A nanobody against a DUF4871 domain-containing protein

The target is a DUF4871 domain-containing protein from Bacillaceae.

Target sequence: MKKRISLVIFILFFLNACTHRDEPYWGLSATFTKDGMTLYGKEDRFGMTKMNGEMDEPEFPVEKGRLYKLYFFDNSKDLTGKKYKMVGTHKDSSKTMELYQQEIMGRQSEAKFGLNQKGLWKIVILIEDEEYSSFVVEAR

Starting nanobody: EVKLVESGGGLVQPGGSLRLSCAASGSITSFRDLGWYRQTPGKQRDLVADIINEVFPLYGDSVKGRFTISRDNTKNTVYLQMNSLKPEDTAVYYCYGILRNGGEYWGQGTQVTVSS

Folding the sequences together gives this model.
């Protein structure tokens, strides 16, 4: 009797914790400056910036592709030779798409992708299937 | 075994035009990305143009407005229309593709020379 009650309580606690913990945050992420660059991402963790287009063009345009330089700032692990995967989720449609994947070389990489809808997108960087960083950008 | 074969390179005067073709040996729709890079001696290969996920065109800044990338799925071919050519466009042009399953493929390259 007592063991069955404990199992039921554990299951209910687990379900509530997972639901509450995983609720998405959709506030637009602040850019930051590092080494004279304005970067999109998470300070001290990950940064990206466009490598093409005029200064006044959107960083994340809709319906055309863009080339990005990527920086991996976490020095606690050797990332050389590992692959990242970049995934985007569009807030208003809830649609998820794989944006790019590539090898990390010298704590840097590149990405090529386009976004197909205006508005907020959550970008998640995965390394070995684990979240490395995430941030919210606006496609325009 | 995927194969990319370029054609259409050659010698052209400044201000001239060329059209490059890249024929794929399999279905072109198996490529996530298919486009063009170029290389001059002593330099790294640079992005020229790409069609990402079949629908998103991407151009390097030095060619934007002068070059147009297009694809024809019925001919399994991607094209690069190069207009208003300049001497700095002189390079070996490589077709490059990334399959949806992650494989990367390069063509053998075709020389484009822009000179008077």
């Amino acid at each position: 009797m007592k063991k069955r009650i404990s199992l039921v309580i554990f299951i209910l606690f687990f379900l509530n914790a997972c639901t509450h913990r995983d609720e998405p945050y959709w506030g637009l992420s602040a850019t930051f400056t590092k080494d004279g660059m304005t970067l999109y991402g998470k300070e001290d963790r990950f940064g990206m910036t466009k490598m093409n287009g005029e200064m006044d063009e959107p960083e994340f345009p809709v319906e055309k592709g863009r080339l990005y330089k990527l920086y991996f700032f976490d020095n606690s692990k050797d990332l050389t030779g590992k692959k990242y995967k970049m995934v985007g989720t569009h807030k208003d449609s809830s649609k998820t798409m794989e944006l790019y994947q590539q090898e990390i070389m010298g704590r840097q990489s590149e990405a090529k992708f386009g976004l197909n809808q205006k508005g907020l997108w959550k970008i998640v960087i995965l390394i070995e299937d684990e979240e490395y960083s995430s941030f919210v950008v606006e496609a325009r | 075994e995927v194969k990319l074969v370029e054609s259409g390179g050659g010698l052209v005067q400044p201000g001239g035009s060329l059209r490059l073709s890249c024929a794929a040996s399999g279905s072109i729709t198996s490529f996530r990305d298919l486009g063009w890079y170029r290389q001059t001696p002593g330099k790294q290969r640079d992005l020229v143009a790409d069609i990402i996920n079949e629908v998103f065109p991407l151009y390097g800044d030095s060619v934007k407005g002068r070059f147009t990338i297009s694809r024809d799925n019925t001919k399994n071919t991607v094209y690069l229309q190069m207009n208003s050519l300049k001497p700095e466009d002189t390079a070996v042009y490589y077709c490059y593709g990334i399959l949806r399953n992650g494989g990367e493929y390069w063509g053998q390259g075709t020389q484009v020379t822009v000179s008077s």

The site spans target strands around Arg66, Tyr100 and Lys112, with neighbouring loops. Both chains are numbered sequentially, without an antibody numbering scheme. All structures and outcomes here are computed rather than measured, so real binding may differ.

At the start, binder Asp33 and Asp50 form salt bridges with target Lys112. CDR2 runs along the target around Gly65 and Gly114, while CDR1 and CDR3 meet target Tyr100. Each mutant is made from, and compared with, the best so far, the working design.

R32N, in CDR1, ranks far lower. Arg32 hydrogen-bonds to the backbone of target Leu99 and packs against Tyr100, whereas asparagine only grazes that ring. Binder Ile98 loses Tyr100 too, and a new bond to it from binder Asp33 apparently cannot compensate for the shorter side chain.

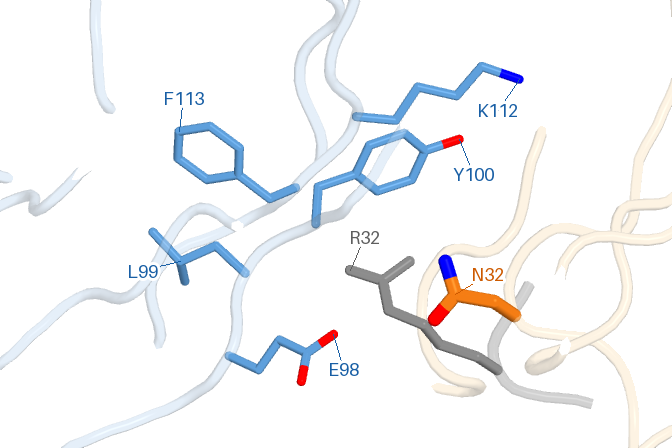
R32N near target Leu99 and Tyr100, with the old side chain gray, the new one orange and target residues blue. These views use one predicted model apiece and draw its polar contacts as dashes; only those that persist from model to model count as bonds in the text.

R32F with Y59D is predicted to weaken binding greatly. Phe32 rests on target Leu99 and Tyr100 but cannot make arginine's hydrogen bond. In CDR2, Asp59 keeps the backbone bond that tyrosine makes to target Asn52. The cost cannot be divided between the two substitutions.

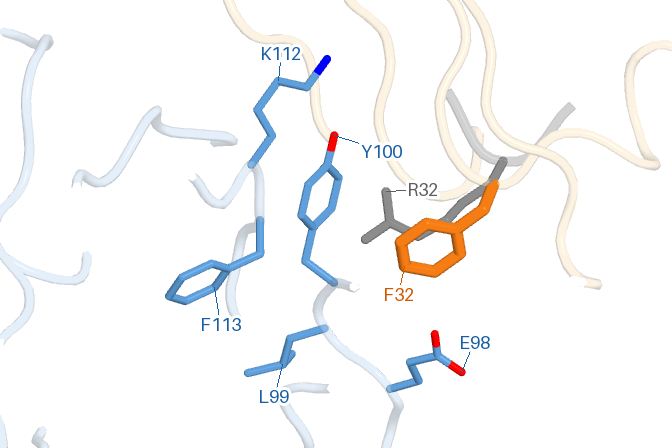
R32F beside target Leu99 and Tyr100.

For R32L the predicted effect is negative. Leucine trades arginine's contacts for packing on target Glu98 and Gln101, and CDR2 loses its hold on target Gly65. Greasy bulk seems no replacement for a long hydrogen-bond donor, though the contacts do not explain why leucine costs less than asparagine.

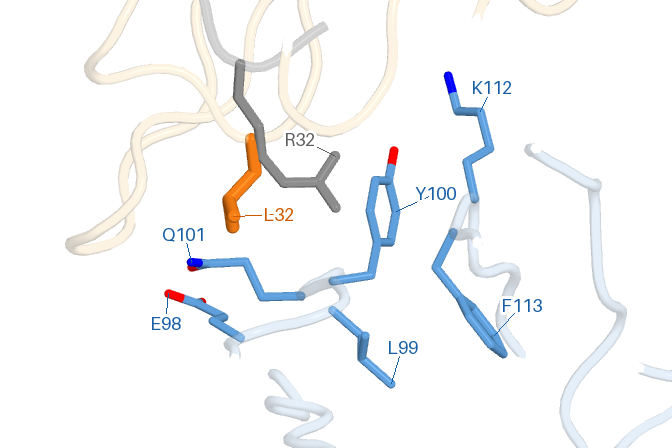
R32L with target Glu98, Leu99, Tyr100 and Gln101.

V55R, in CDR2, ranks higher. Valine has no persistent partner, while arginine reaches target Glu63 and forms a salt bridge. That charge pair probably outweighs the packing lost between binder Phe56 and target Lys64. This mutant becomes the working design.

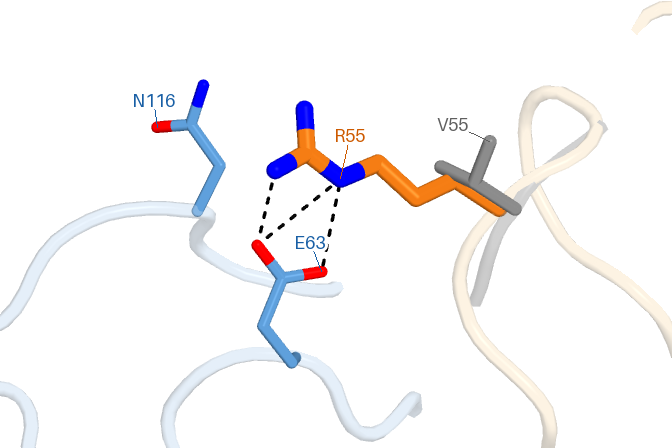
V55R with target Glu63 and Asn116.

R32P with Y96F ranks much lower, and the model cannot place the binder reliably. Proline lacks arginine's donors and constrains the CDR1 backbone, while Y96F removes a hydroxyl from a CDR3 residue that only brushes target Lys112. Either could contribute.

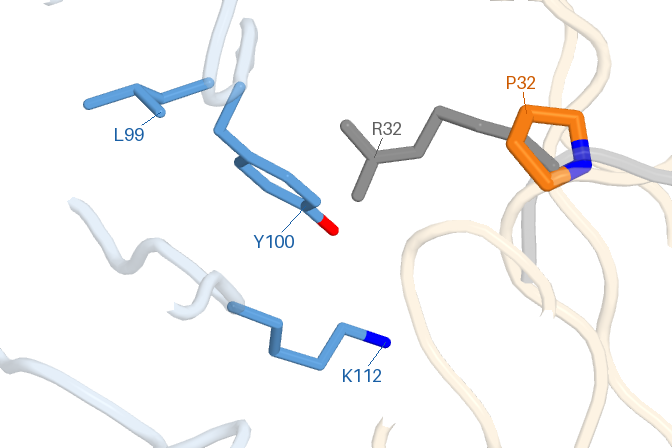
R32P with target Leu99, Tyr100 and Lys112.

F56Y, in CDR2, has a strongly negative predicted effect. Phenylalanine lies against target Glu63, Gly114, Leu115 and Asn116. Tyrosine hydrogen-bonds to Glu63 and picks up target Lys64, but leaves Leu115 and Asn116. Accommodating the hydroxyl seems to pull the ring from its seat, so an added bond need not be a gain.

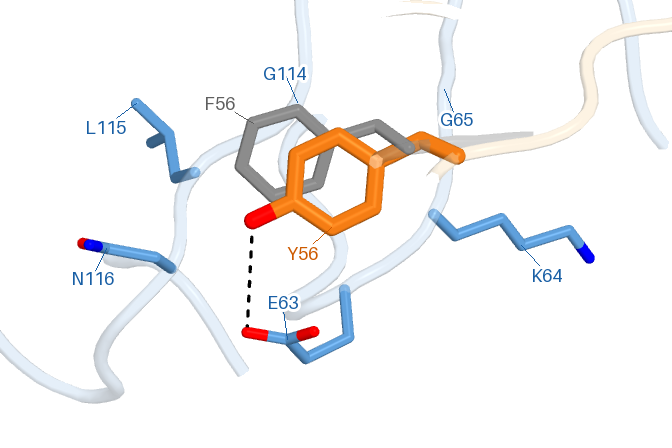
F56Y among target Glu63, Lys64, Gly114, Leu115 and Asn116.

L58K is predicted to weaken binding sharply, and leaves no trustworthy pose. This CDR2 leucine packs on target Gly65, Arg66 and Lys112. Their long side chains offer aliphatic surface but end in positive charges, plausibly a poor neighbourhood for lysine.

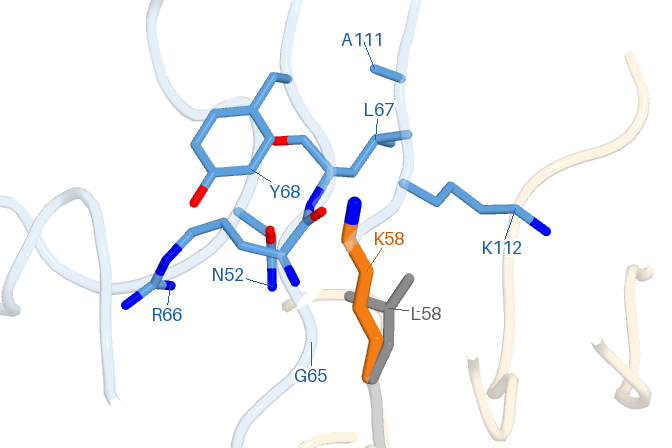
L58K, laid onto the earlier design's pose, near target Gly65, Arg66 and Lys112.

The pair R55Y and F56Y ranks far lower, again with an uncertain placement. Tyr55 cannot supply arginine's salt bridge to target Glu63, and Tyr56 is already costly alone, so the share due to position 55 is unknown.

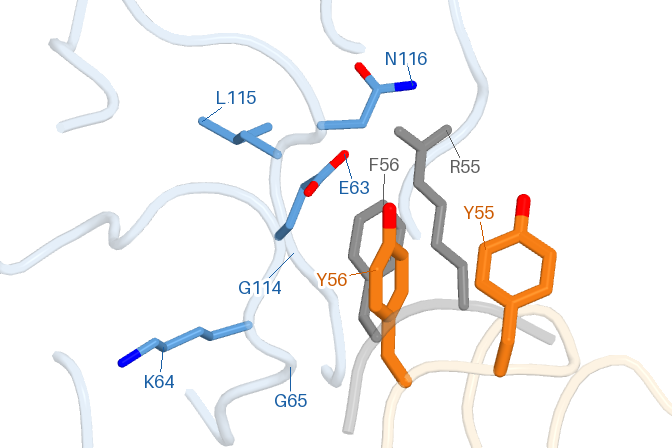
R55Y and F56Y near target Glu63, Gly114 and Asn116.

Combining F56L and L58V gives a large negative predicted effect. Of the ring's partners, Leu56 retains only target Gly114, while Val58 keeps Gly65 and Arg66 but loses Lys112. Both remain hydrophobic but are smaller, suggesting that filling this surface matters, although neither is tested alone.

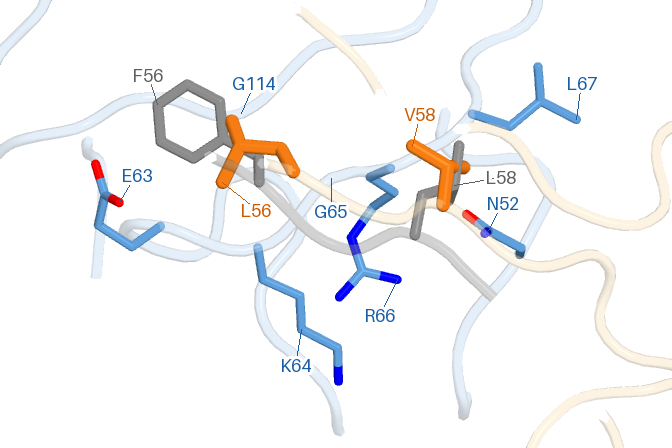
F56L and L58V with target Gly65, Arg66 and Gly114.

R55I ranks lower. The salt bridge to target Glu63 disappears and isoleucine finds no lasting contact, much like the original valine. Binder Phe56 regains target Lys64, which evidently does not make up the difference.

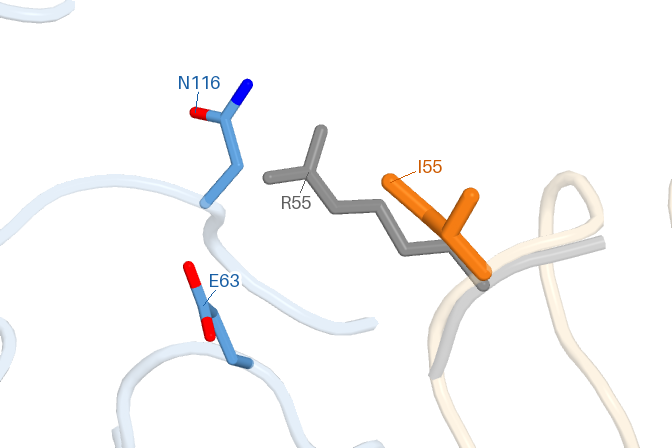
R55I with target Glu63 and Asn116.

R55N is predicted to weaken binding substantially. Asparagine also loses Glu63, with the same recovery of Phe56 packing. Polarity alone thus seems insufficient without arginine's reach and charge. Why it fares worse than isoleucine is not apparent from the contacts.

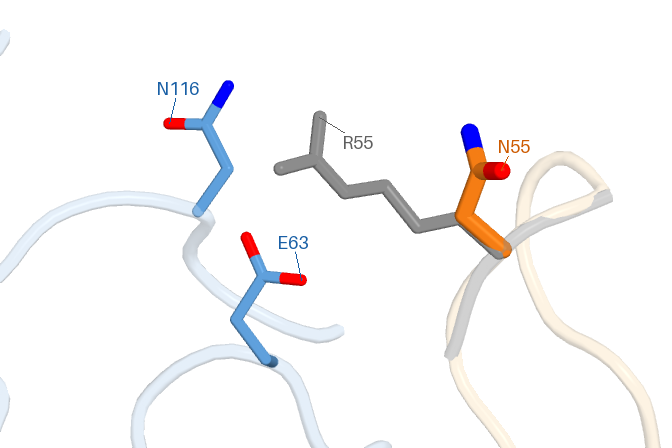
R55N with target Glu63 and Asn116.

With L58Q the design ranks much lower and has no dependable pose. Since neutral glutamine suffers as lysine does, charge repulsion cannot be the whole explanation. More likely, both lack leucine's branched, nonpolar fit against target Gly65, Arg66 and Lys112.

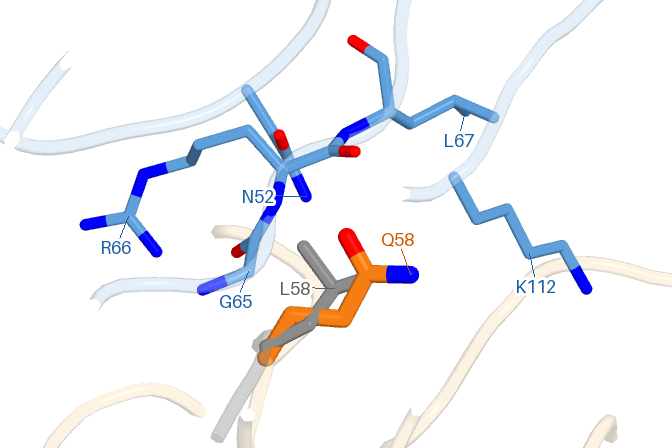
L58Q near target Gly65, Arg66 and Lys112.

P57L with N101D is predicted to strengthen binding. In CDR2, Leu57 preserves proline's backbone-to-backbone hydrogen bond with target Gly65. In CDR3, neither Asn101 nor Asp101 holds a steady contact. Binder Asp33 gains a bond to target Tyr100, but the local contacts do not explain the improvement or assign it to either substitution. Both enter the working design.

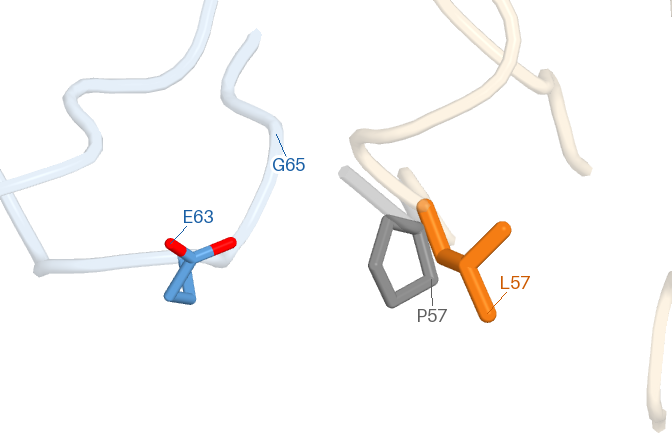
P57L beside target Glu63 and Gly65.

T29V, in CDR1, has an essentially neutral predicted effect. Neither threonine nor the similarly sized valine engages the target consistently, so the hydroxyl appears dispensable. Thr29 stays.

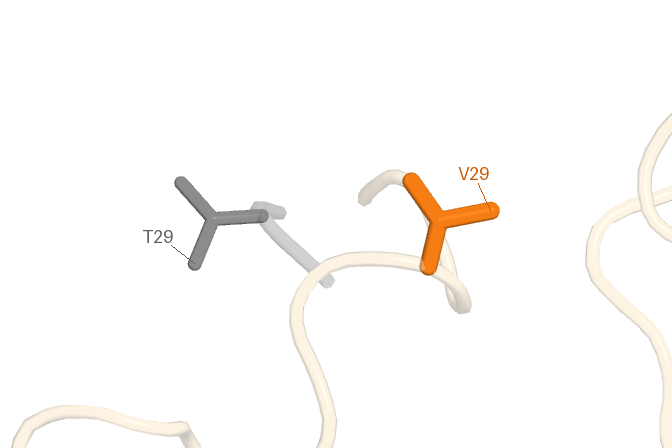
T29V, with the old binder laid onto the new pose and no target residue close enough to draw.

I98Q, in CDR3, ranks higher. Isoleucine by now hardly meets target Tyr100, whereas glutamine both packs against it and hydrogen-bonds to it, as suits a ring bearing a hydroxyl. Binder Asp33 gives up its bond to Tyr100, while binder Arg32 regains the backbone of target Leu99 and adds that of Lys112. Glutamine may help settle this whole patch, and it is kept.

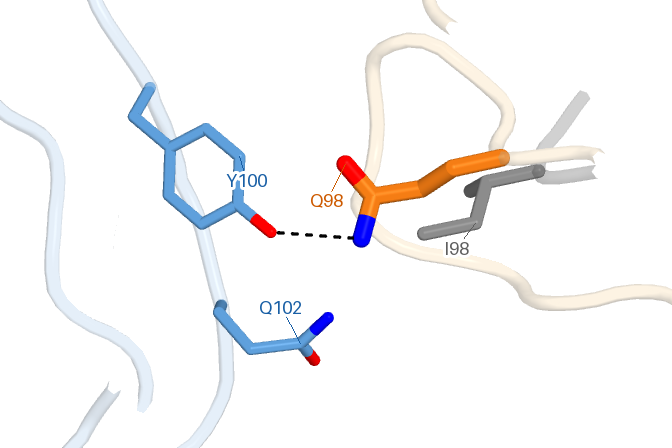
I98Q with target Tyr100 and Gln102.

The best design overall carries V55R, P57L, I98Q and N101D. It ranks far higher than the start, and its interface is modelled with confidence.

Final nanobody: EVKLVESGGGLVQPGGSLRLSCAASGSITSFRDLGWYRQTPGKQRDLVADIINERFLLYGDSVKGRFTISRDNTKNTVYLQMNSLKPEDTAVYYCYGQLRDGGEYWGQGTQVTVSS

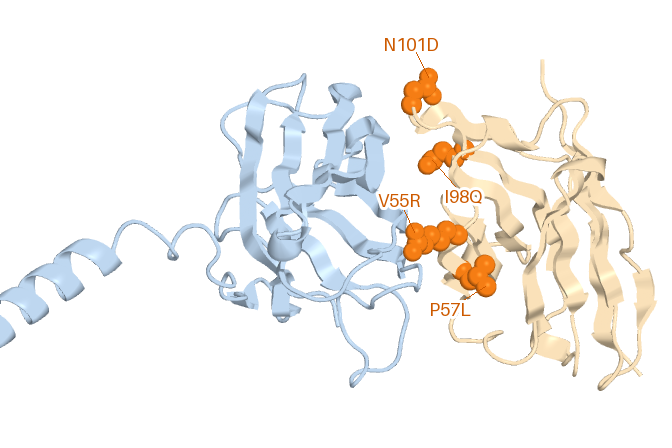
The final complex, target pale blue and binder pale orange, with side chains that differ from the start as orange spheres.

The predictions favor a binder with a hydrophobic CDR2 centre flanked by well-matched polar contacts. Phe56 supplies a plain aromatic ring against the target's Gly114 to Asn116 loop, and Leu58 a full-sized nonpolar side chain against Gly65, Arg66 and Lys112. Position 55 does best with a long positive side chain for target Glu63. Around target Tyr100, the preference is for residues that both pack and hydrogen-bond, namely Arg32 and Gln98. Binder Asp33 and Asp50 pair with target Lys112, though neither is tested by substitution, and position 57 binds through its backbone. The predictions argue against replacing Arg32 or Arg55 with the neutral residues tried, adding a hydroxyl at 56, making 58 polar, or shrinking 56 and 58 together.